User: The target is a gamma-glutamylcyclotransferase-like protein from Microplitis mediator.

Target sequence: MNTSILVVYYFAYGSNMLDCRFNINIPRAKVVGIGQLENYRLDFFGYGKSWNGSGATIVRARDSQVWGVIWKMPESKVADLDRQEGVHVDLYKAIEIKVTSFSGKVYYCRSYKAVVDPKPAVKLDQLPDNRLPSSLYMKVLIKGAQDHHLPQDYIKFMKTIRHNNITDVYPEGLEACGLTGH

Starting nanobody, numbered sequentially along the chain: QVKLEESGGGSVQTGGSLRLTCAASGRIDSDYVFGWFRQAPGKEREFVSGIQWSGIDAGYADSVKGRFTISRDNAKNTVDLQMNSLKPEDTAIYYCAANKLVILSRRAEKWSYWGQGTQVTVSS

Predicted complex (target, then binder):
């Protein structure tokens, strides 16, 4: 094949579903499609200053599913992505997961989950105050999902997720995406 | 609701090519999946190909993989099927179909909207 490129598939279920955000850090990444991760559920954990709220994670959960975007990216960029995900400070850890795309193709994807799963499991419209994503964080997730045409029932579900109503966040590059607190 | 109109059918010799076009109109949004089915005389409709709204991901029946290409034109609201290396066993009425699906289904009963069909005939 080409001598210059080894590729990795990356499953994004959070803010990296938004092209303008993700392509700033990994400009050579290309969308392969959307996909479904079986036997995981979406959840929220921790508190990050950049988003002024909890960040998304995935937790193993029988009979649950997570939708997201499948990216193809150069293997040489994995270290950059790991750093963005805070792997070096044990915020997230890298995992390999099996994702089924819209057309039924199976991709073995790198993805990221919280090192420590949030507990207890709760309905996401009933998240406790210490696990709330910010309003703007949720707008980023929903816009990424809408832009890539994730299933409408999944987008409806995302719109029910409880948030902390904070809109004054300052992650790099978000202004280029045209998203603000208003 | 959704209206689908096929065009581009016709007769060709074995090894030839045809391009089918499906024009979609009506109440269409990004939840819709489009596809092509075909029905040979005396047989049931069978899946040929389907494509996500974005146009990026597509599925094919094994019998057409590598010979047929489905594509979507957002500006024209059309879904095309480029058929190359045609064989006599590709002879059928080809139907455009649409439905709101989260995963591509190869089962005709899962699709709600259908075109009138266009005949494709491949001679020896």

All structures and binding outcomes here are computed predictions, with no measurements behind them.

Does V102P+S105D make a stronger or weaker binder than the starting design?

Expert: A stronger one, as predicted, so it becomes the template. In the binder's CDR3, Val102 lies against the target's Trp67 and Pro151, while Pro102 keeps only Pro151. Neither serine nor aspartate at 105 holds a steady contact. The contacts don't explain the gain, though proline may stiffen the loop.

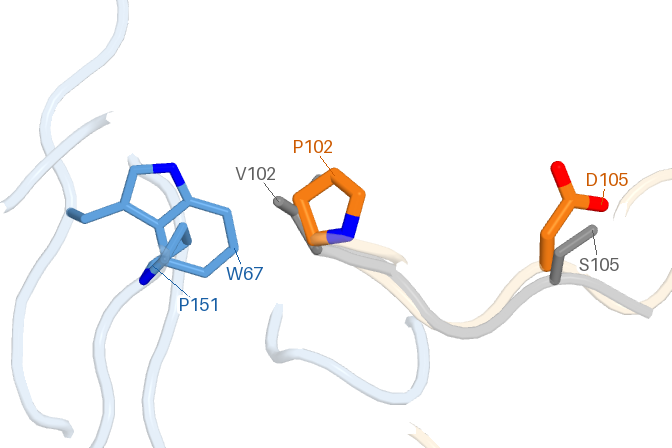
V102P+S105D near target Trp67 and Pro151, with old side chains gray, new ones orange and target residues blue. The close-ups each come from a single predicted structure, whose polar contacts are dashed; the description keeps to bonds found in a majority of the models.

User: What's the likely effect of W53Q+L104I?

Expert: Likely a loss in binding. Gln53 in CDR2 still meets the target's His149, and Ile104 keeps leucine's contacts with target Phe102 and Ser103. Neighboring contacts reshuffle, with the binder's Ser30 leaving His149 and its Pro102 reaching Trp67. Glutamine may cover the histidine less well than tryptophan's broad ring, but either edit could be responsible.

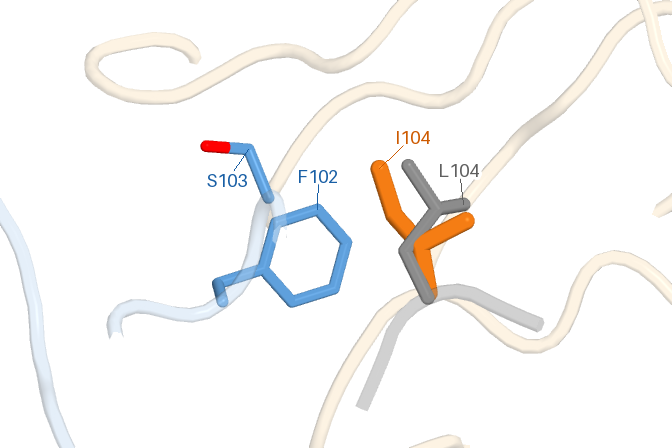
L104I beside target Phe102 and Ser103.

User: What's the binding outcome of A58R+L101I+I103R?

Expert: A predicted reduction. Arg103 keeps isoleucine's contact with target Trp67 and adds Thr100, but forms no salt bridge in this model. Arg58 only grazes target Ser103 and Lys105, where like charges might repel, and position 101 stays marginal to target Phe102. No single edit can be blamed.

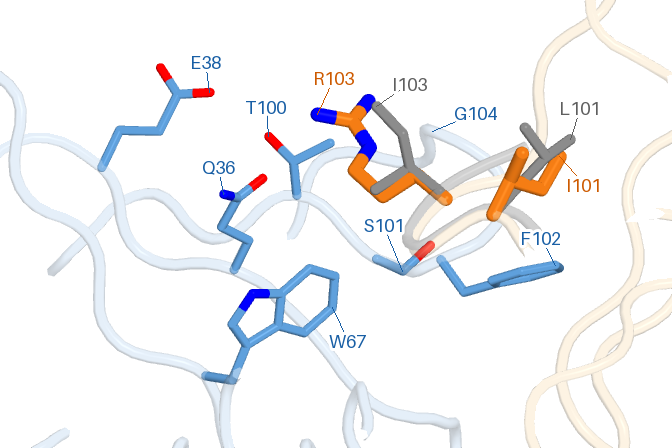
I103R and L101I, with target residues including Gln36, Glu38, Trp67 and Thr100.

User: Is V33I+Q52Y+W53Y+L104M a better binder than the template?

Expert: No, it's predicted to be far poorer. Ile33 and Tyr53 retain their predecessors' partners, and Tyr52 even adds a hydrogen bond to the backbone of target His149. Met104, however, loses leucine's packing against target Phe102. That lost nonpolar contact may matter, as may the extra bulk at 52.

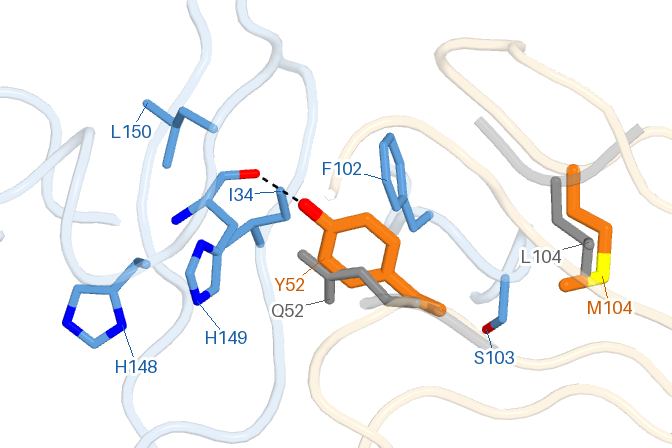
Q52Y and L104M among target Ile34, Phe102, Ser103 and His149.

User: Is D31N+Q52N+D57L+A58N stronger or weaker than the template?

Expert: Much weaker by prediction, and the binder cannot be placed reliably. In the template, the binder's Asp57 hydrogen-bonds to target Ser101 and Ser103 and to the backbone of Phe102 and Ser103. Leucine's side chain cannot make those bonds, which makes it a plausible culprit. Asp31's bond to the backbone of target Gln152 could also be disturbed.

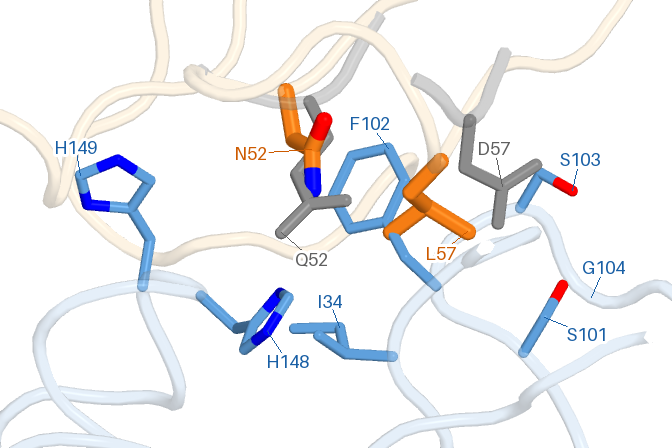
D57L and Q52N laid onto the template's pose, near target Ile34 and Ser101 to Ser103.

User: What is S30R+L104Q likely to do?

Expert: Likely a large loss in binding. Arg30 in CDR1 rests on target His149, as serine does. Gln104 keeps the backbone hydrogen bond to target Phe102 but no longer packs against that residue. Methionine shows the same pattern, suggesting that leucine's branched, nonpolar side chain suits the aromatic ring.

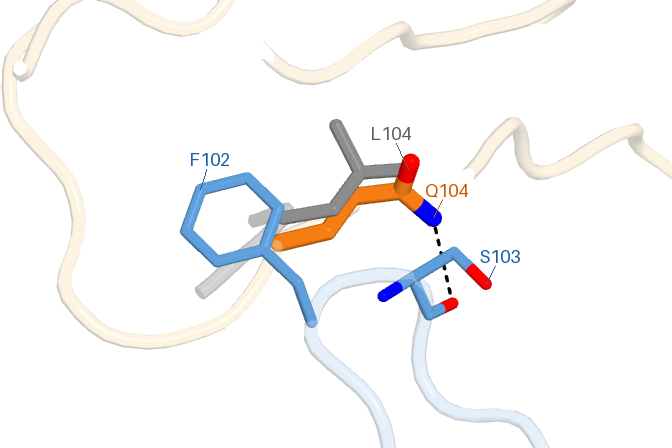
L104Q next to target Phe102 and Ser103.

User: What's the outcome of Q52R+A58P+I103P+D105N?

Expert: A large predicted reduction. Arg52 adds hydrogen bonds to the backbone of target His148 and His149, but the binder's Ile56 loses target Val31 and its Asp57 stops packing on Phe102. Pro103 only brushes Trp67, where isoleucine sits firmly. Positions 58 and 105 contribute little contact either way. The new bonds apparently fail to offset the looser packing.

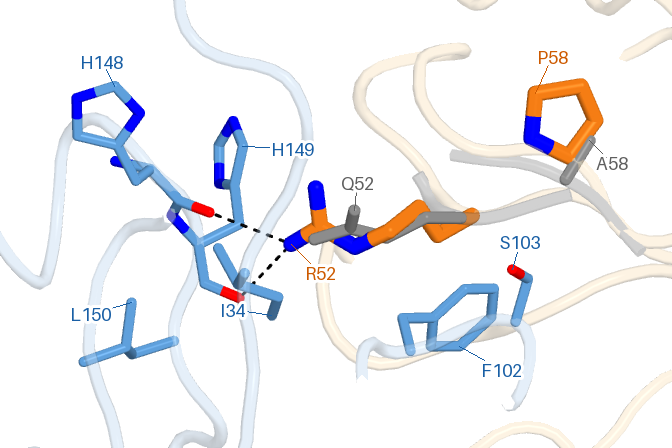
Q52R and A58P, with target Ile34, Phe102, Ser103, His148 and His149.

User: Does V33T+P102R+I103R bind better than the template?

Expert: Yes, it's the better binder in the predictions, and becomes the template. Arg103 trades the contact with target Trp67 for a salt bridge to Glu38, a hydrogen bond to Gln36 and packing on Thr100. Arg102 keeps target Pro151 and pairs with Asp153. Thr33 stays on target Phe102, although the binder's Asp57 stops packing there. Charge pairing plausibly helps, but I103R also appears in an earlier losing variant, without the bridge, so its value may depend on context.

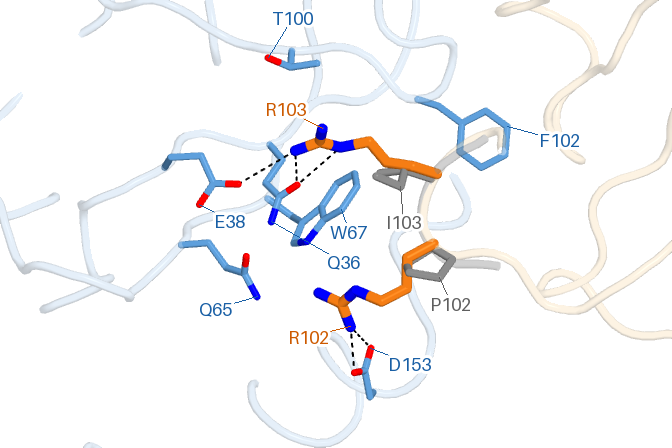
I103R and P102R, with target Gln36, Glu38, Trp67, Thr100 and Asp153.

User: Does Q52L+A58P+R103L+S112K come out stronger or weaker?

Expert: Weaker, according to the model. Leu103 settles against target Trp67 and Phe102 but gives up arginine's links to Glu38 and Gln36, a likely cost. Leu52 keeps glutamine's partners, target Ile34 and Phe102, while the binder's Ile56 loses Val32. Pro58 remains peripheral and Lys112 has no lasting contact.

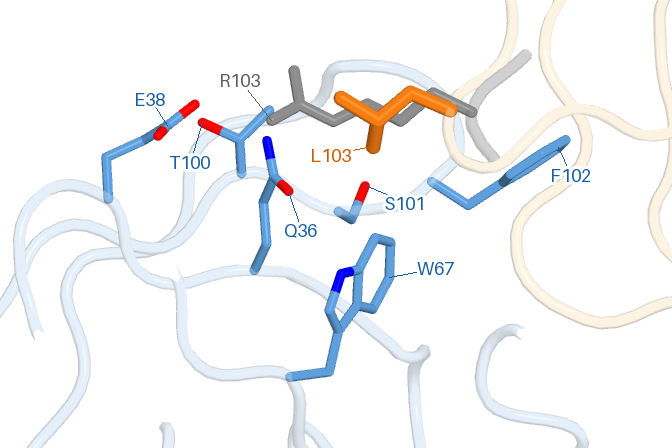
R103L near target Gln36, Glu38, Trp67 and Phe102.

User: What's the likely effect of Q52L+R102L+R103L?

Expert: Likely a large loss, with no trustworthy pose to inspect. The leucines remove the charges that pair with target Asp153 and Glu38. The previous variant shares two of these edits and falls less far, so the CDR3 loop may tolerate leucine at both positions poorly, though other edits differ too.

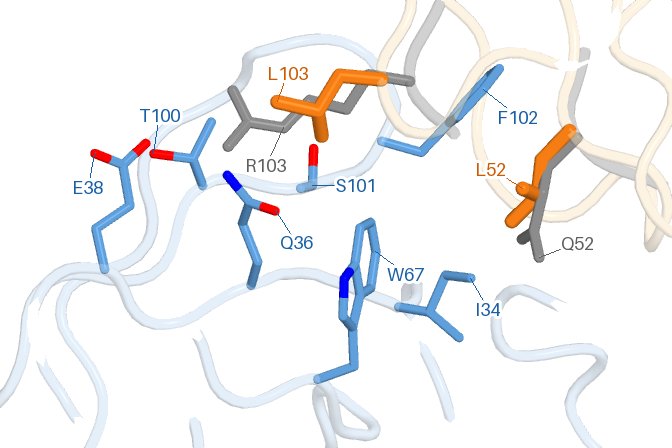
R103L and Q52L, with target Ile34, Gln36, Glu38, Trp67 and Phe102.

User: What happens to binding with S54D+A58V+G59R?

Expert: A steep predicted reduction, again without a dependable pose. In the template these CDR2 residues only skim the target, Ser54 at His149 and the other two at Ser103. Such light contacts don't explain the drop. Larger side chains might crowd the interface or reshape the loop carrying the binder's Asp57.

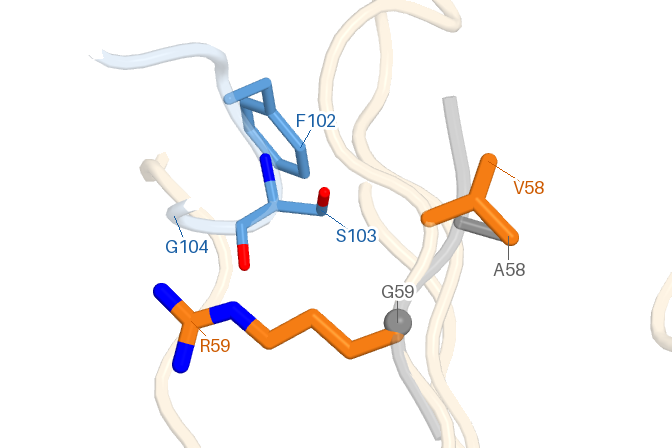
G59R and A58V laid onto the template's pose, beside target Phe102, Ser103 and Gly104.

User: Is T33I+I56L+D57E+L104P better than the template?

Expert: No, it's predicted to be much poorer, and its placement is uncertain. Proline at 104 lacks the amide hydrogen that leucine can offer for backbone pairing with target Phe102. Glu57 keeps the charge but may overreach aspartate's hydrogen-bond partners. Ile56's fit against target Val31 and Val32 is also at stake, as is Thr33's against Phe102, so the causes can't be separated.

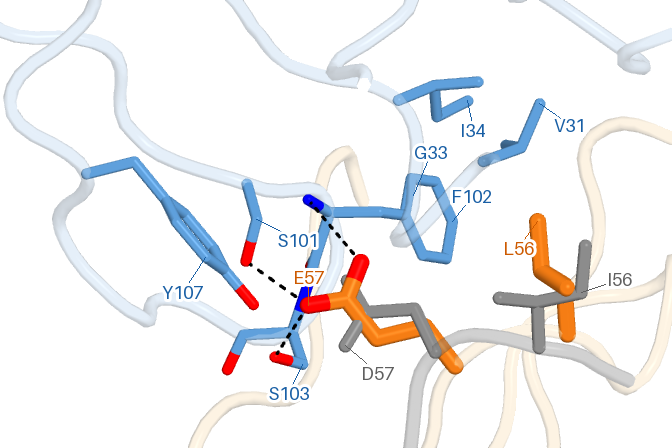
D57E and I56L, with target Val31, Ile34 and Ser101 to Ser103.

User: Which describes W53H+A58H, stronger or weaker?

Expert: Far weaker, in the prediction. Tryptophan lies against target His149, whereas the smaller His53 hardly reaches it. His58 makes only glancing contact with target Ser103 and Lys105, and the binder's Asp57 regains packing on Phe102. Every variant replacing Trp53 has fared worse, suggesting its large ring is useful, though it is never changed alone.

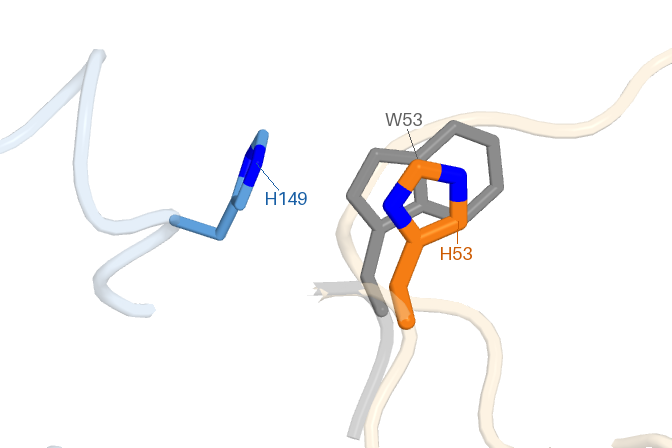
W53H beside target His149.

User: What's the likely effect of I51Y+Q52V+L101Y?

Expert: Likely a severe loss, and the model settles on no convincing arrangement. The binder's Ile51 and Leu101 sit at the fringe of target Phe102, while Gln52 contacts both it and Ile34. Two bulky tyrosines could crowd this area or distort the binder's loops, but that is only an inference.

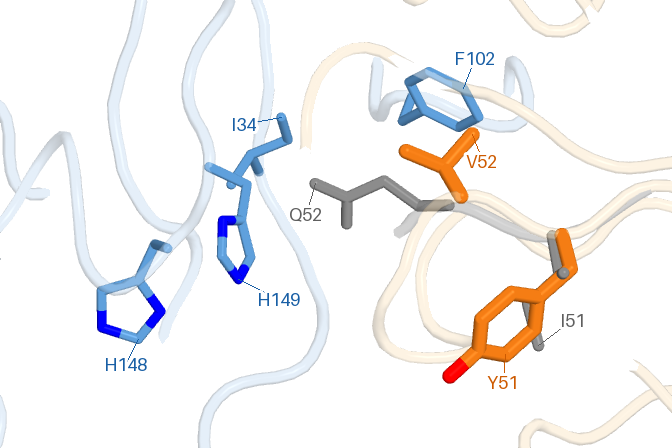
Q52V and I51Y laid onto the template's pose, near target Ile34, Phe102 and His149.

User: What's the binding outcome of R102P+W111Y?

Expert: No meaningful shift is predicted, so the template stays. Pro102 keeps target Pro151 but drops the salt bridge to Asp153. Meanwhile the binder's Arg103 gains Trp67 and its Asp57 gains Phe102. Neither residue at 111 steadily meets the target. The Asp153 bridge therefore looks dispensable, perhaps offset by the added packing.

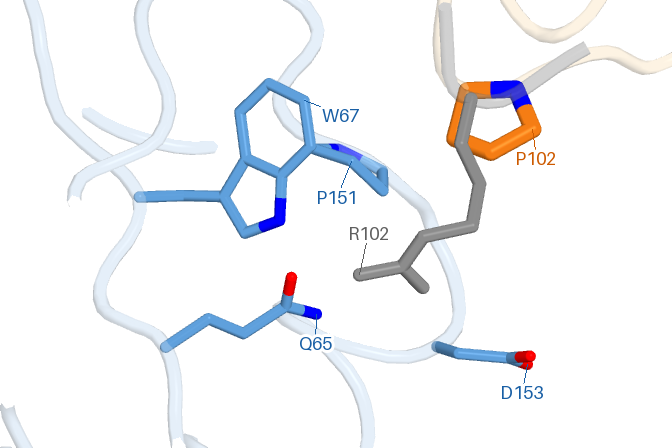
R102P near target Trp67, Pro151 and Asp153.

User: Is Q52G+A58P+K100R+R102P a better binder than the template?

Expert: Yes, it's predicted to be better, and it becomes the template. Gly52 gives up glutamine's packing on target Ile34 and only grazes Phe102, while the binder's Ile56 gains Gly33. Pro102 loses the Asp153 bridge but contacts both Trp67 and Pro151, and Arg103 adds Trp67. Pro58 stays peripheral and Arg100 has no steady contact. Removing the side chain at 52 may let CDR2 settle closer, although no variant isolates that edit.

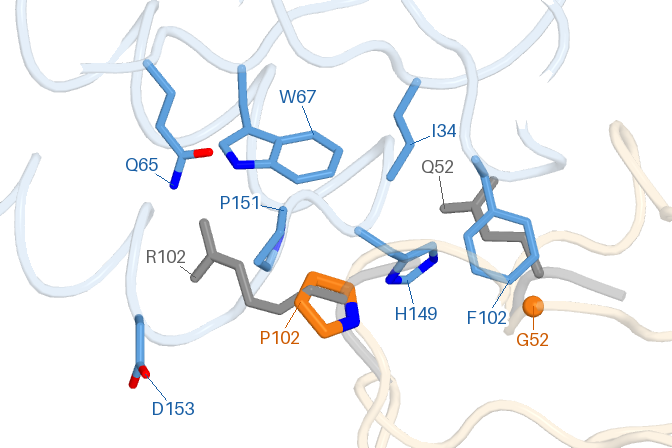
R102P and Q52G, with target Ile34, Trp67, Phe102, Pro151 and Asp153.

User: Which design is best overall, and what does this target want from a binder?

Expert: That last variant, which has a confidently modelled interface and is predicted to bind far better than the start. It carries V33T+Q52G+A58P+K100R+V102P+I103R+S105D.

Final sequence: QVKLEESGGGSVQTGGSLRLTCAASGRIDSDYTFGWFRQAPGKEREFVSGIGWSGIDPGYADSVKGRFTISRDNAKNTVDLQMNSLKPEDTAIYYCAANRLPRLDRRAEKWSYWGQGTQVTVSS

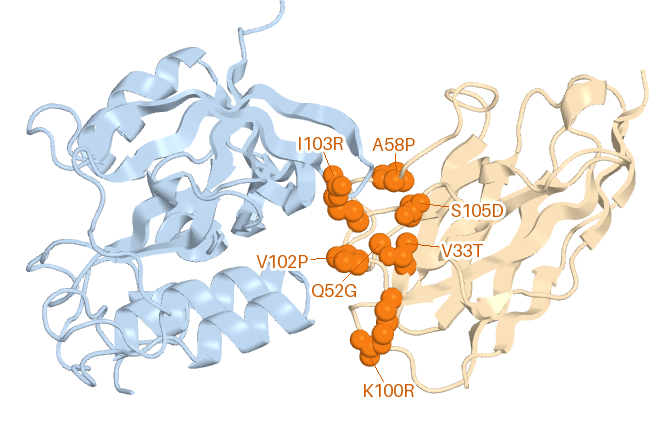
The final complex, with the target pale blue, the binder pale orange and side chains that differ from the start as orange spheres.

The predictions favor a close grip on the target's Ser101 to Ser103 stretch. The binder's Asp57 supplies a short hydrogen-bonding side chain, Leu104 supplies backbone pairing and nonpolar packing against Phe102, and Thr33 touches the same residue.

On the neighboring strands, they favor arginine at binder position 103, long enough to lie along target Trp67 and Thr100 while reaching Glu38 and Gln36. The binder's Pro102 fits against Trp67 and Pro151, and its Ile56 covers Val31 to Gly33. The binder's Trp53 and Ser30 meet target His149, and its Asp31 bonds to the backbone of Gln152.

They disfavor variants that replace the binder's Trp53, Asp57 or Leu104, or remove Arg103's charge. At position 52, glycine appears in the best design, while tyrosine and arginine appear in poor ones despite extra hydrogen bonds. Bulky additions at 51, 58 and 59 also accompany losses. Since every variant combines edits, these preferences are inferences about single positions.